Antibody Fv design against olivetolic acid cyclase

The target was olivetolic acid cyclase from Cannabis sativa: MAVKHLIVLKFKDEITEAQKEEFFKTYVNLVNIIPAMKDVYWGKDVTQKNKEEGYTHIVEVTFESVETIQDYIIHPAHVGFGDVYRSFWEKLLIFDYTPRK

The starting Fv, numbered sequentially along each chain, was: VH: DVQLQESGPSLVKPSQTLSLTCSVTGDSITSFIWSWIRKFPGNRLEYMGYVLNPTYAHYNPSLKSRISITRDTSKNQYYLDLNSVTTEDTATYYCANDGEGYWGQGTLVTVSA VL: DIVLTQSPATLSVTPGNSVSLSCRASQSIRDGLHWYQQKSHESPRLLIKFASQSLSGIPSRFSGSGSGTDFTLSINSVETEDFGMYFCQQPHSWPFTFGGGTKLEIK

All structures and outcomes were computational predictions, and none was confirmed by experiment.

Round 1 combined heavy-chain Ser31→Gly and Leu52→Gly. The serine had touched target Lys25 and Asn29, and the leucine target Gly80. The mutations made predicted binding weaker, so the starting design remained the incumbent, the best so far. The variant could not be placed reliably, perhaps because the glycines removed contact surface and loosened the loops.

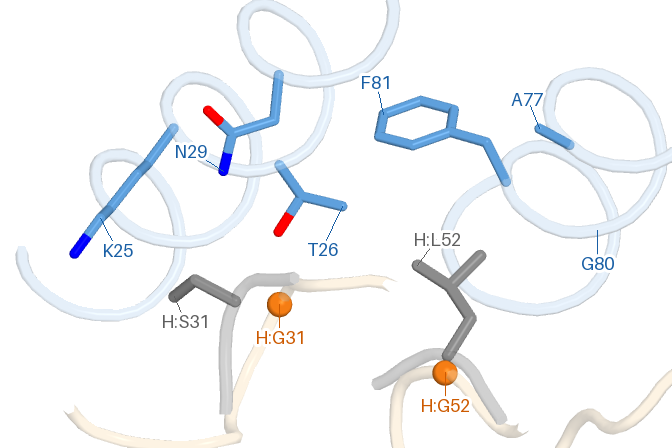
Heavy-chain Ser31→Gly and Leu52→Gly overlaid on the earlier pose, with old side chains gray, new ones orange, and target residues including Lys25, Asn29 and Gly80 blue. Dashes in these pictures mark polar contacts in a single prediction; the text counts only contacts that most of the models share.

Round 2 paired heavy-chain Ile33→Tyr with light-chain Ser93→Ala. The isoleucine had rested against target Ile33, while the serine had no consistent contact. Upon mutation, the modelled complex formed more readily, and the variant became the incumbent. The tyrosine reached target Leu30, Ile33 and Ala77 and hydrogen-bonded to the Ala77 backbone. The alanine made no lasting contact, so a better-filled hydrophobic patch was the likelier explanation.

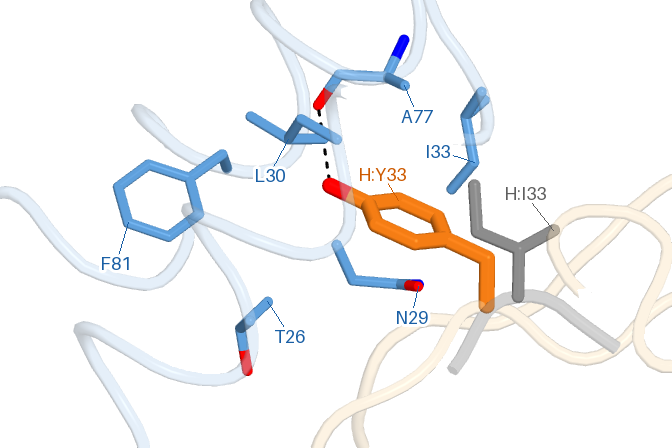
Heavy-chain Ile33→Tyr near target Leu30, Ile33 and Ala77.

Round 3 introduced heavy-chain Thr30→Arg, Tyr56→Asn and His58→Val. The threonine had grazed the target, the tyrosine had covered target Gly80, Asp83 and Val84, and the histidine had met target Pro76. The changes rendered the binder far less sticky in the prediction and were dropped. No dependable pose emerged, possibly because smaller side chains left that helical surface uncovered.

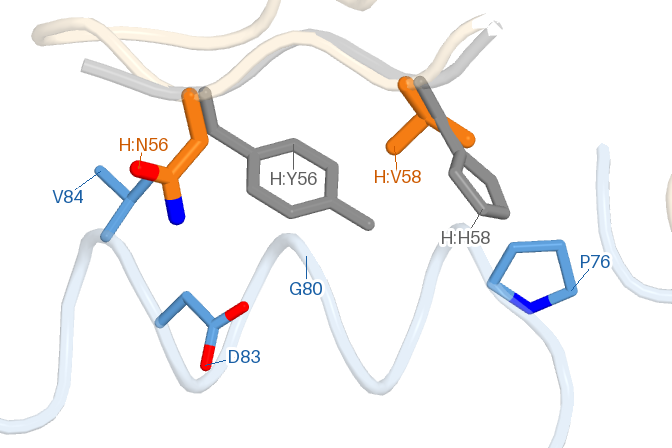
Heavy-chain Tyr56→Asn and His58→Val near target Pro76, Gly80 and Val84.

Round 4 tested heavy-chain Glu100→Leu and light-chain His92→Phe. The glutamate had hydrogen-bonded to target Asn32, and the histidine had touched target Asp71. Applied to the incumbent, the pair favored predicted binding and was kept. The leucine lay against target Asn29, while the phenylalanine retained Asp71 and added target Pro35. Extra nonpolar packing plausibly outweighed the lost polar contacts.

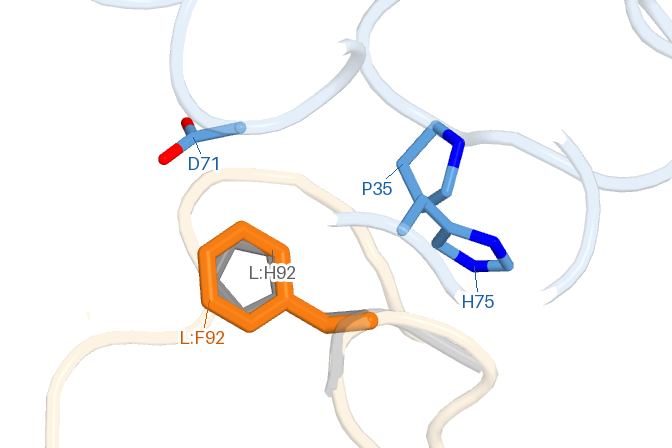
Light-chain His92→Phe near target Pro35, Asp71 and His75.

Round 5 tried heavy-chain Asn53→Val and light-chain Phe50→Leu. The asparagine had contacted target Val84, and the phenylalanine target Asn32, Ile34 and Pro35. The mutations made computed binding weaker and were discarded. The valine only brushed the target and the leucine kept just Pro35, suggesting that it could not match the ring's breadth.

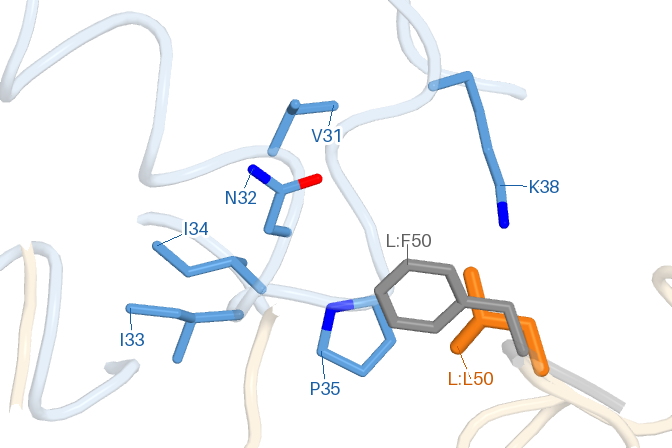
Light-chain Phe50→Leu near target Asn32, Ile34 and Pro35.

Round 6 combined heavy-chain Thr55→Arg and light-chain Asp31→Asn. The threonine had no regular partner, while the aspartate had formed a salt bridge with target Lys38 close to target Glu64. The complex was predicted to form about as readily, and the incumbent stayed. The arginine hydrogen-bonded to the target Val84 backbone. That bond, or less repulsion from Glu64, may have offset the lost bridge.

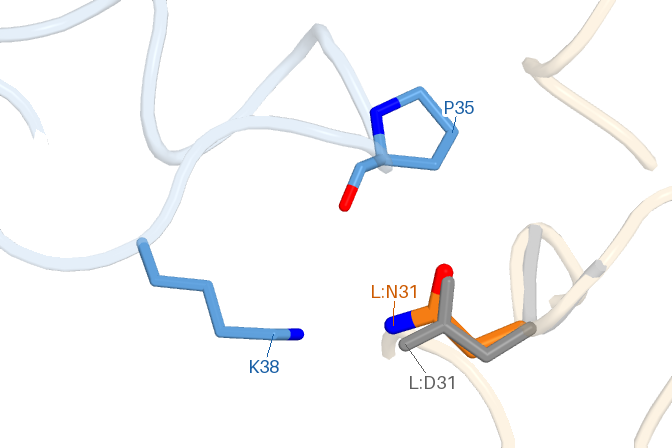
Light-chain Asp31→Asn near target Pro35 and Lys38.

Round 7 paired heavy-chain Tyr56→Ala with the heavy-chain reversion Leu100→Glu. The tyrosine had spanned target Gly80, Asp83 and Val84 and bonded to the Pro76 backbone, while the leucine had touched target Asn29. This rendered the modelled binder less sticky, and neither mutation was kept. The alanine reached only Gly80, and the glutamate regained target Asn32. Lost packing at either site could have been responsible.

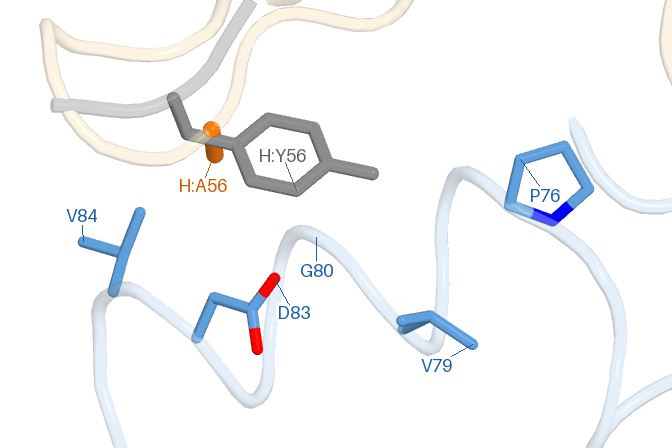
Heavy-chain Tyr56→Ala near target Pro76, Gly80 and Val84.

Round 8 introduced heavy-chain Ser31→Arg, Phe32→Leu and Tyr56→Asp. The serine and phenylalanine had touched target Lys25, the latter also Asn29, and the tyrosine had lain across target Gly80, Asp83 and Val84. The set strongly disfavored predicted binding and was rejected. The pose was uncertain, but arginine near Lys25 and aspartate near Asp83 could both have caused repulsion.

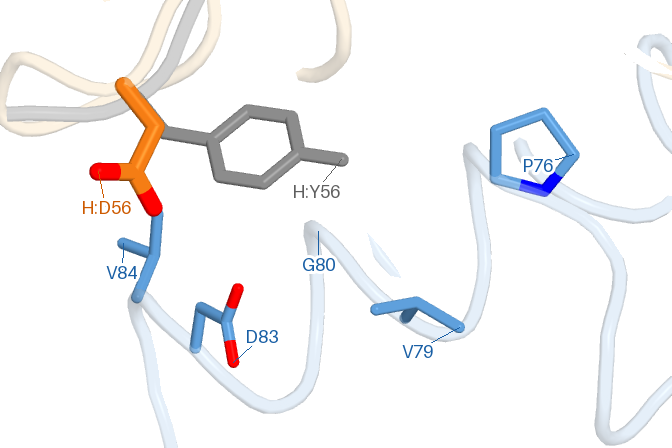
Heavy-chain Tyr56→Asp overlaid on the earlier pose, near target Gly80, Asp83 and Val84.

Round 9 tested heavy-chain Ser31→Ala, Tyr50→Leu and His58→Leu. The serine had touched target Lys25, the tyrosine had bonded to the target Pro76 backbone, and the histidine had leaned on that proline. The mutations made predicted binding stronger and were carried forward. The alanine kept Lys25 and added a backbone hydrogen bond to target Thr26. Heavy-chain Leu50 had no persistent contact, while Leu58 gave the proline a nonpolar neighbor. That match or the new bond may have helped.

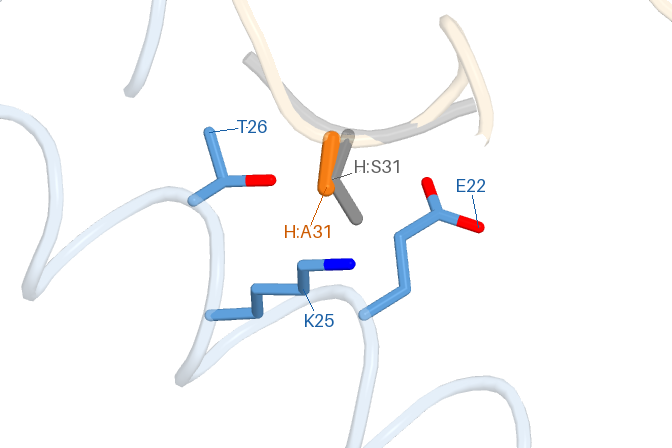
Heavy-chain Ser31→Ala near target Glu22, Lys25 and Thr26.

Round 10 combined heavy-chain Asn53→Thr and Leu58→Thr with light-chain Gly32→Ser. The old residues had met target Val84, Pro76 and, faintly, Pro35, respectively. Upon mutation, the modelled complex formed far less readily, and the incumbent stood. No reliable pose was available to explain why.

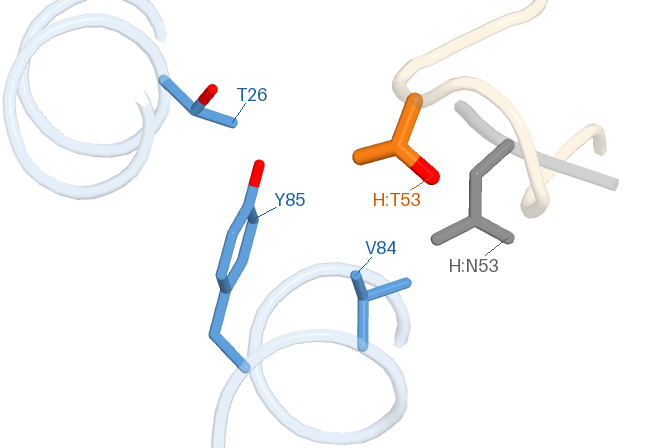
Heavy-chain Asn53→Thr near target Thr26, Val84 and Tyr85.

Round 11 joined heavy-chain Tyr56→Gly to light-chain Asp31→Asn and Phe50→Tyr. The tyrosine had contacted target Pro76, Gly80 and Asp83, the aspartate target Lys38, and the phenylalanine target Asn32 through Pro35. The changes were predicted to render the binder far less sticky and were dropped. The variant found no convincing placement, and losing the heavy-chain ring was only one possible cause.

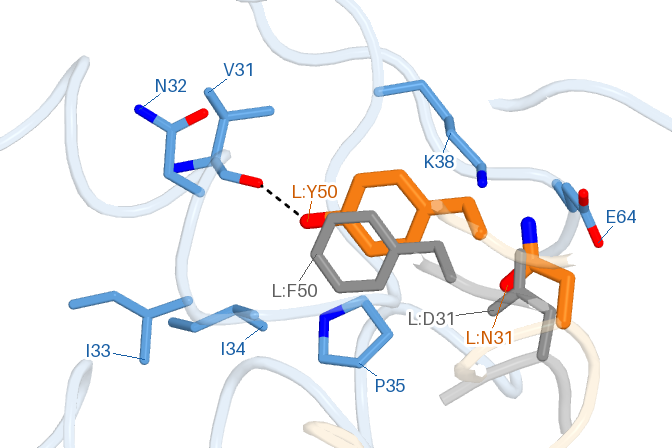
Light-chain Phe50→Tyr and Asp31→Asn near target Asn32, Pro35 and Lys38.

Round 12 tried heavy-chain Asp27→Gly and Tyr56→Asp with light-chain Arg30→Lys. The aspartate had formed a salt bridge with target Lys25, and the arginine one with target Asp71. The tyrosine had covered target Gly80 and Asp83. Applied to the incumbent, the set strongly disfavored computed binding and was discarded. The lysine bridged target Glu67 and Asp71, but both heavy-chain positions lost their contacts, making them the likelier source of the decline.

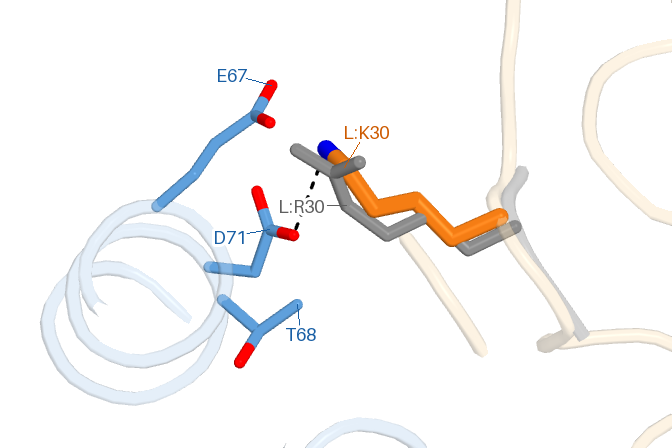
Light-chain Arg30→Lys near target Glu67, Thr68 and Asp71.

Round 13 paired heavy-chain Thr30→Gln and Tyr33→Thr. The threonine had skimmed the target, while the tyrosine had pressed against target Ile33 and Ala77 and bonded to the Ala77 and Phe81 backbones. The mutations made predicted binding much weaker and were rejected. The glutamine had no stable contact and the new threonine reached only target Ile33, probably leaving the hydrophobic patch underfilled.

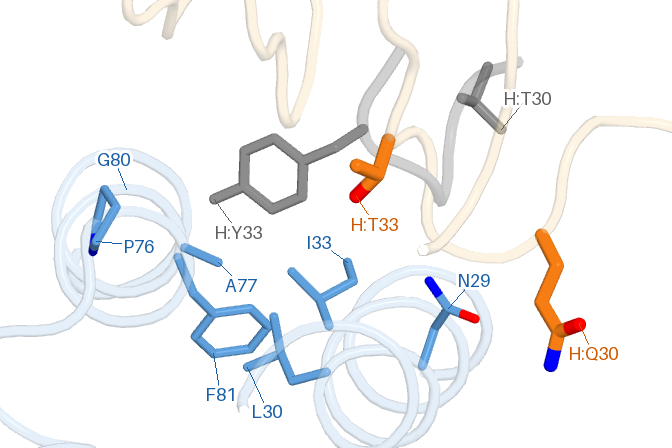
Heavy-chain Tyr33→Thr and Thr30→Gln with target Ile33, Ala77 and Phe81.

Round 14 tested light-chain Asp31→Asn and Phe50→Tyr by themselves. The aspartate had paired with target Lys38, and the phenylalanine had covered target Asn32 through Pro35. The modelled complex formed far less readily, so the incumbent remained. The salt bridge disappeared, and the tyrosine hydrogen-bonded to the target backbone from Val31 to Ile34 but packed against only Ile34 and Pro35. Since Asp31→Asn had been tolerated in round 6, though in different company, the cost of burying the hydroxyl was a plausible cause.

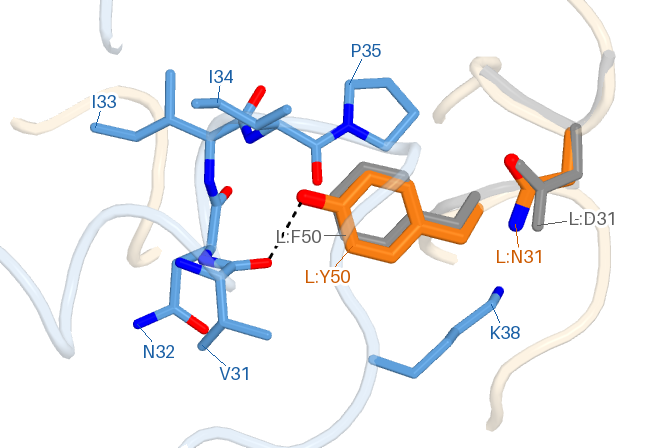
Light-chain Phe50→Tyr and Asp31→Asn near target Val31, Ile34 and Lys38.

Round 15 introduced light-chain Gly32→Tyr, Phe50→Leu and Trp94→Ile. The glycine had grazed target Pro35, the phenylalanine had spanned target Asn32 through Pro35, and the tryptophan had met target Pro76. They rendered the binder far less sticky in the prediction and were dropped. The tyrosine reached target Pro35, Ala36 and Asp71, the leucine kept only Pro35, and the isoleucine retained Pro76. The pose shifted, perhaps to accommodate the tyrosine, and heavy-chain bonds to target Lys25, Thr26 and Ala77 broke.

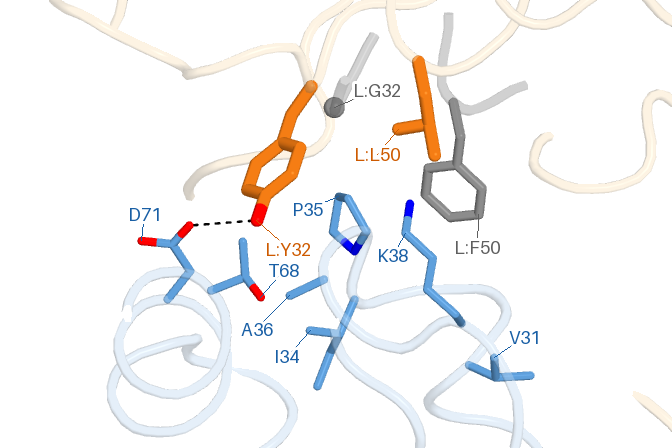
Light-chain Phe50→Leu and Gly32→Tyr near target Pro35, Ala36 and Asp71.

Round 16 combined heavy-chain Tyr33→Phe and Asn53→Gly. The tyrosine had touched target Ile33 and bonded to the Ala77 and Phe81 backbones, and the asparagine had contacted target Val84. The pair favored predicted binding and entered the incumbent. The phenylalanine nestled against target Leu30, Ile33 and Ala77, the glycine scarcely reached Val84, and heavy-chain Leu52 gained target Phe81. The patch apparently needed the ring more than the hydroxyl, although the glycine may also have contributed.

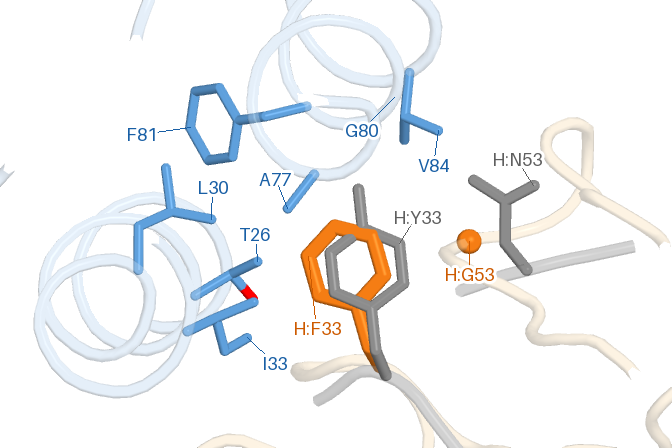
Heavy-chain Tyr33→Phe and Asn53→Gly near target Leu30, Ala77, Phe81 and Val84.

Round 17 tried heavy-chain Phe32→Gly and Leu50→Tyr. The phenylalanine had touched target Lys25 and Asn29, with a backbone bond to Thr26, while the leucine had no regular partner. The mutations made predicted binding essentially no different and were not adopted. The glycine kept the backbone bond, and the tyrosine bonded to the target Pro76 backbone, possibly offsetting the lost packing.

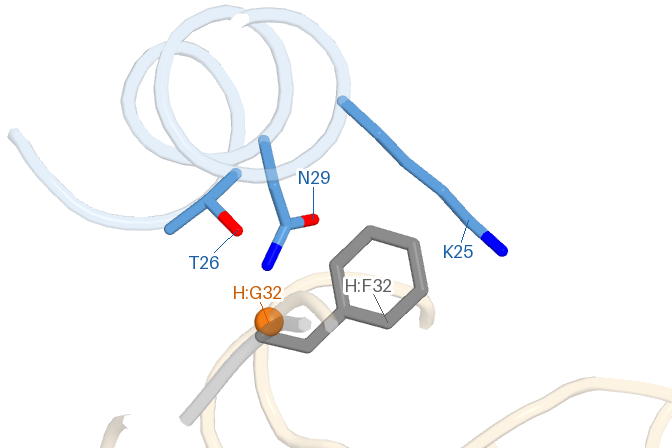
Heavy-chain Phe32→Gly near target Lys25, Thr26 and Asn29.

The best design came from round 16 and was predicted to bind far better than the start, with a confidently modelled interface. It carried heavy-chain Ala31, Phe33, Leu50, Gly53, Leu58 and Leu100, and light-chain Phe92 and Ala93: VH: DVQLQESGPSLVKPSQTLSLTCSVTGDSITAFFWSWIRKFPGNRLEYMGLVLGPTYALYNPSLKSRISITRDTSKNQYYLDLNSVTTEDTATYYCANDGLGYWGQGTLVTVSA VL: DIVLTQSPATLSVTPGNSVSLSCRASQSIRDGLHWYQQKSHESPRLLIKFASQSLSGIPSRFSGSGSGTDFTLSINSVETEDFGMYFCQQPFAWPFTFGGGTKLEIK

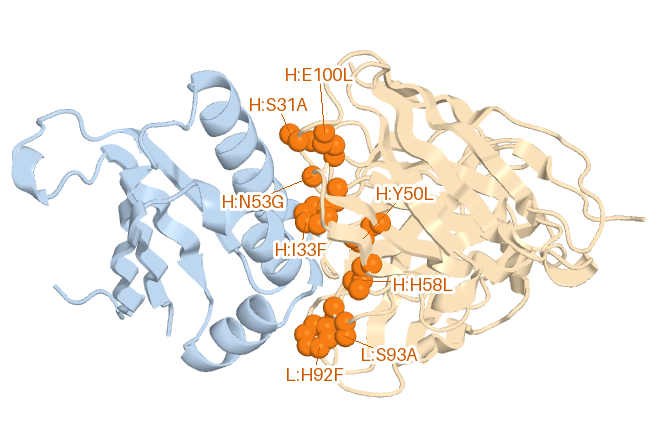
The final complex, with the target pale blue, the binder pale orange and side chains differing from the start as orange spheres.

Although mutations were always tested in groups, the predictions favored aromatic rings at heavy-chain 33, against target Leu30, Ile33 and Ala77, and at heavy-chain 56, where tyrosine covered target Gly80 and Asp83. They favored light-chain Phe50 across target Asn32 through Pro35, supported by nonpolar heavy-chain Leu58 and Leu100 and light-chain Phe92. The preferred design also kept complementary charges, with heavy-chain Asp27 facing target Lys25, light-chain Asp31 facing target Lys38, and light-chain Arg30 facing target Glu67 and Asp71. The predictions argued against small or acidic residues at heavy-chain 56, threonine at heavy-chain 33, leucine or tyrosine at light-chain 50, and enlarging light-chain Gly32. Added hydrogen bonds did not reliably make up for lost packing.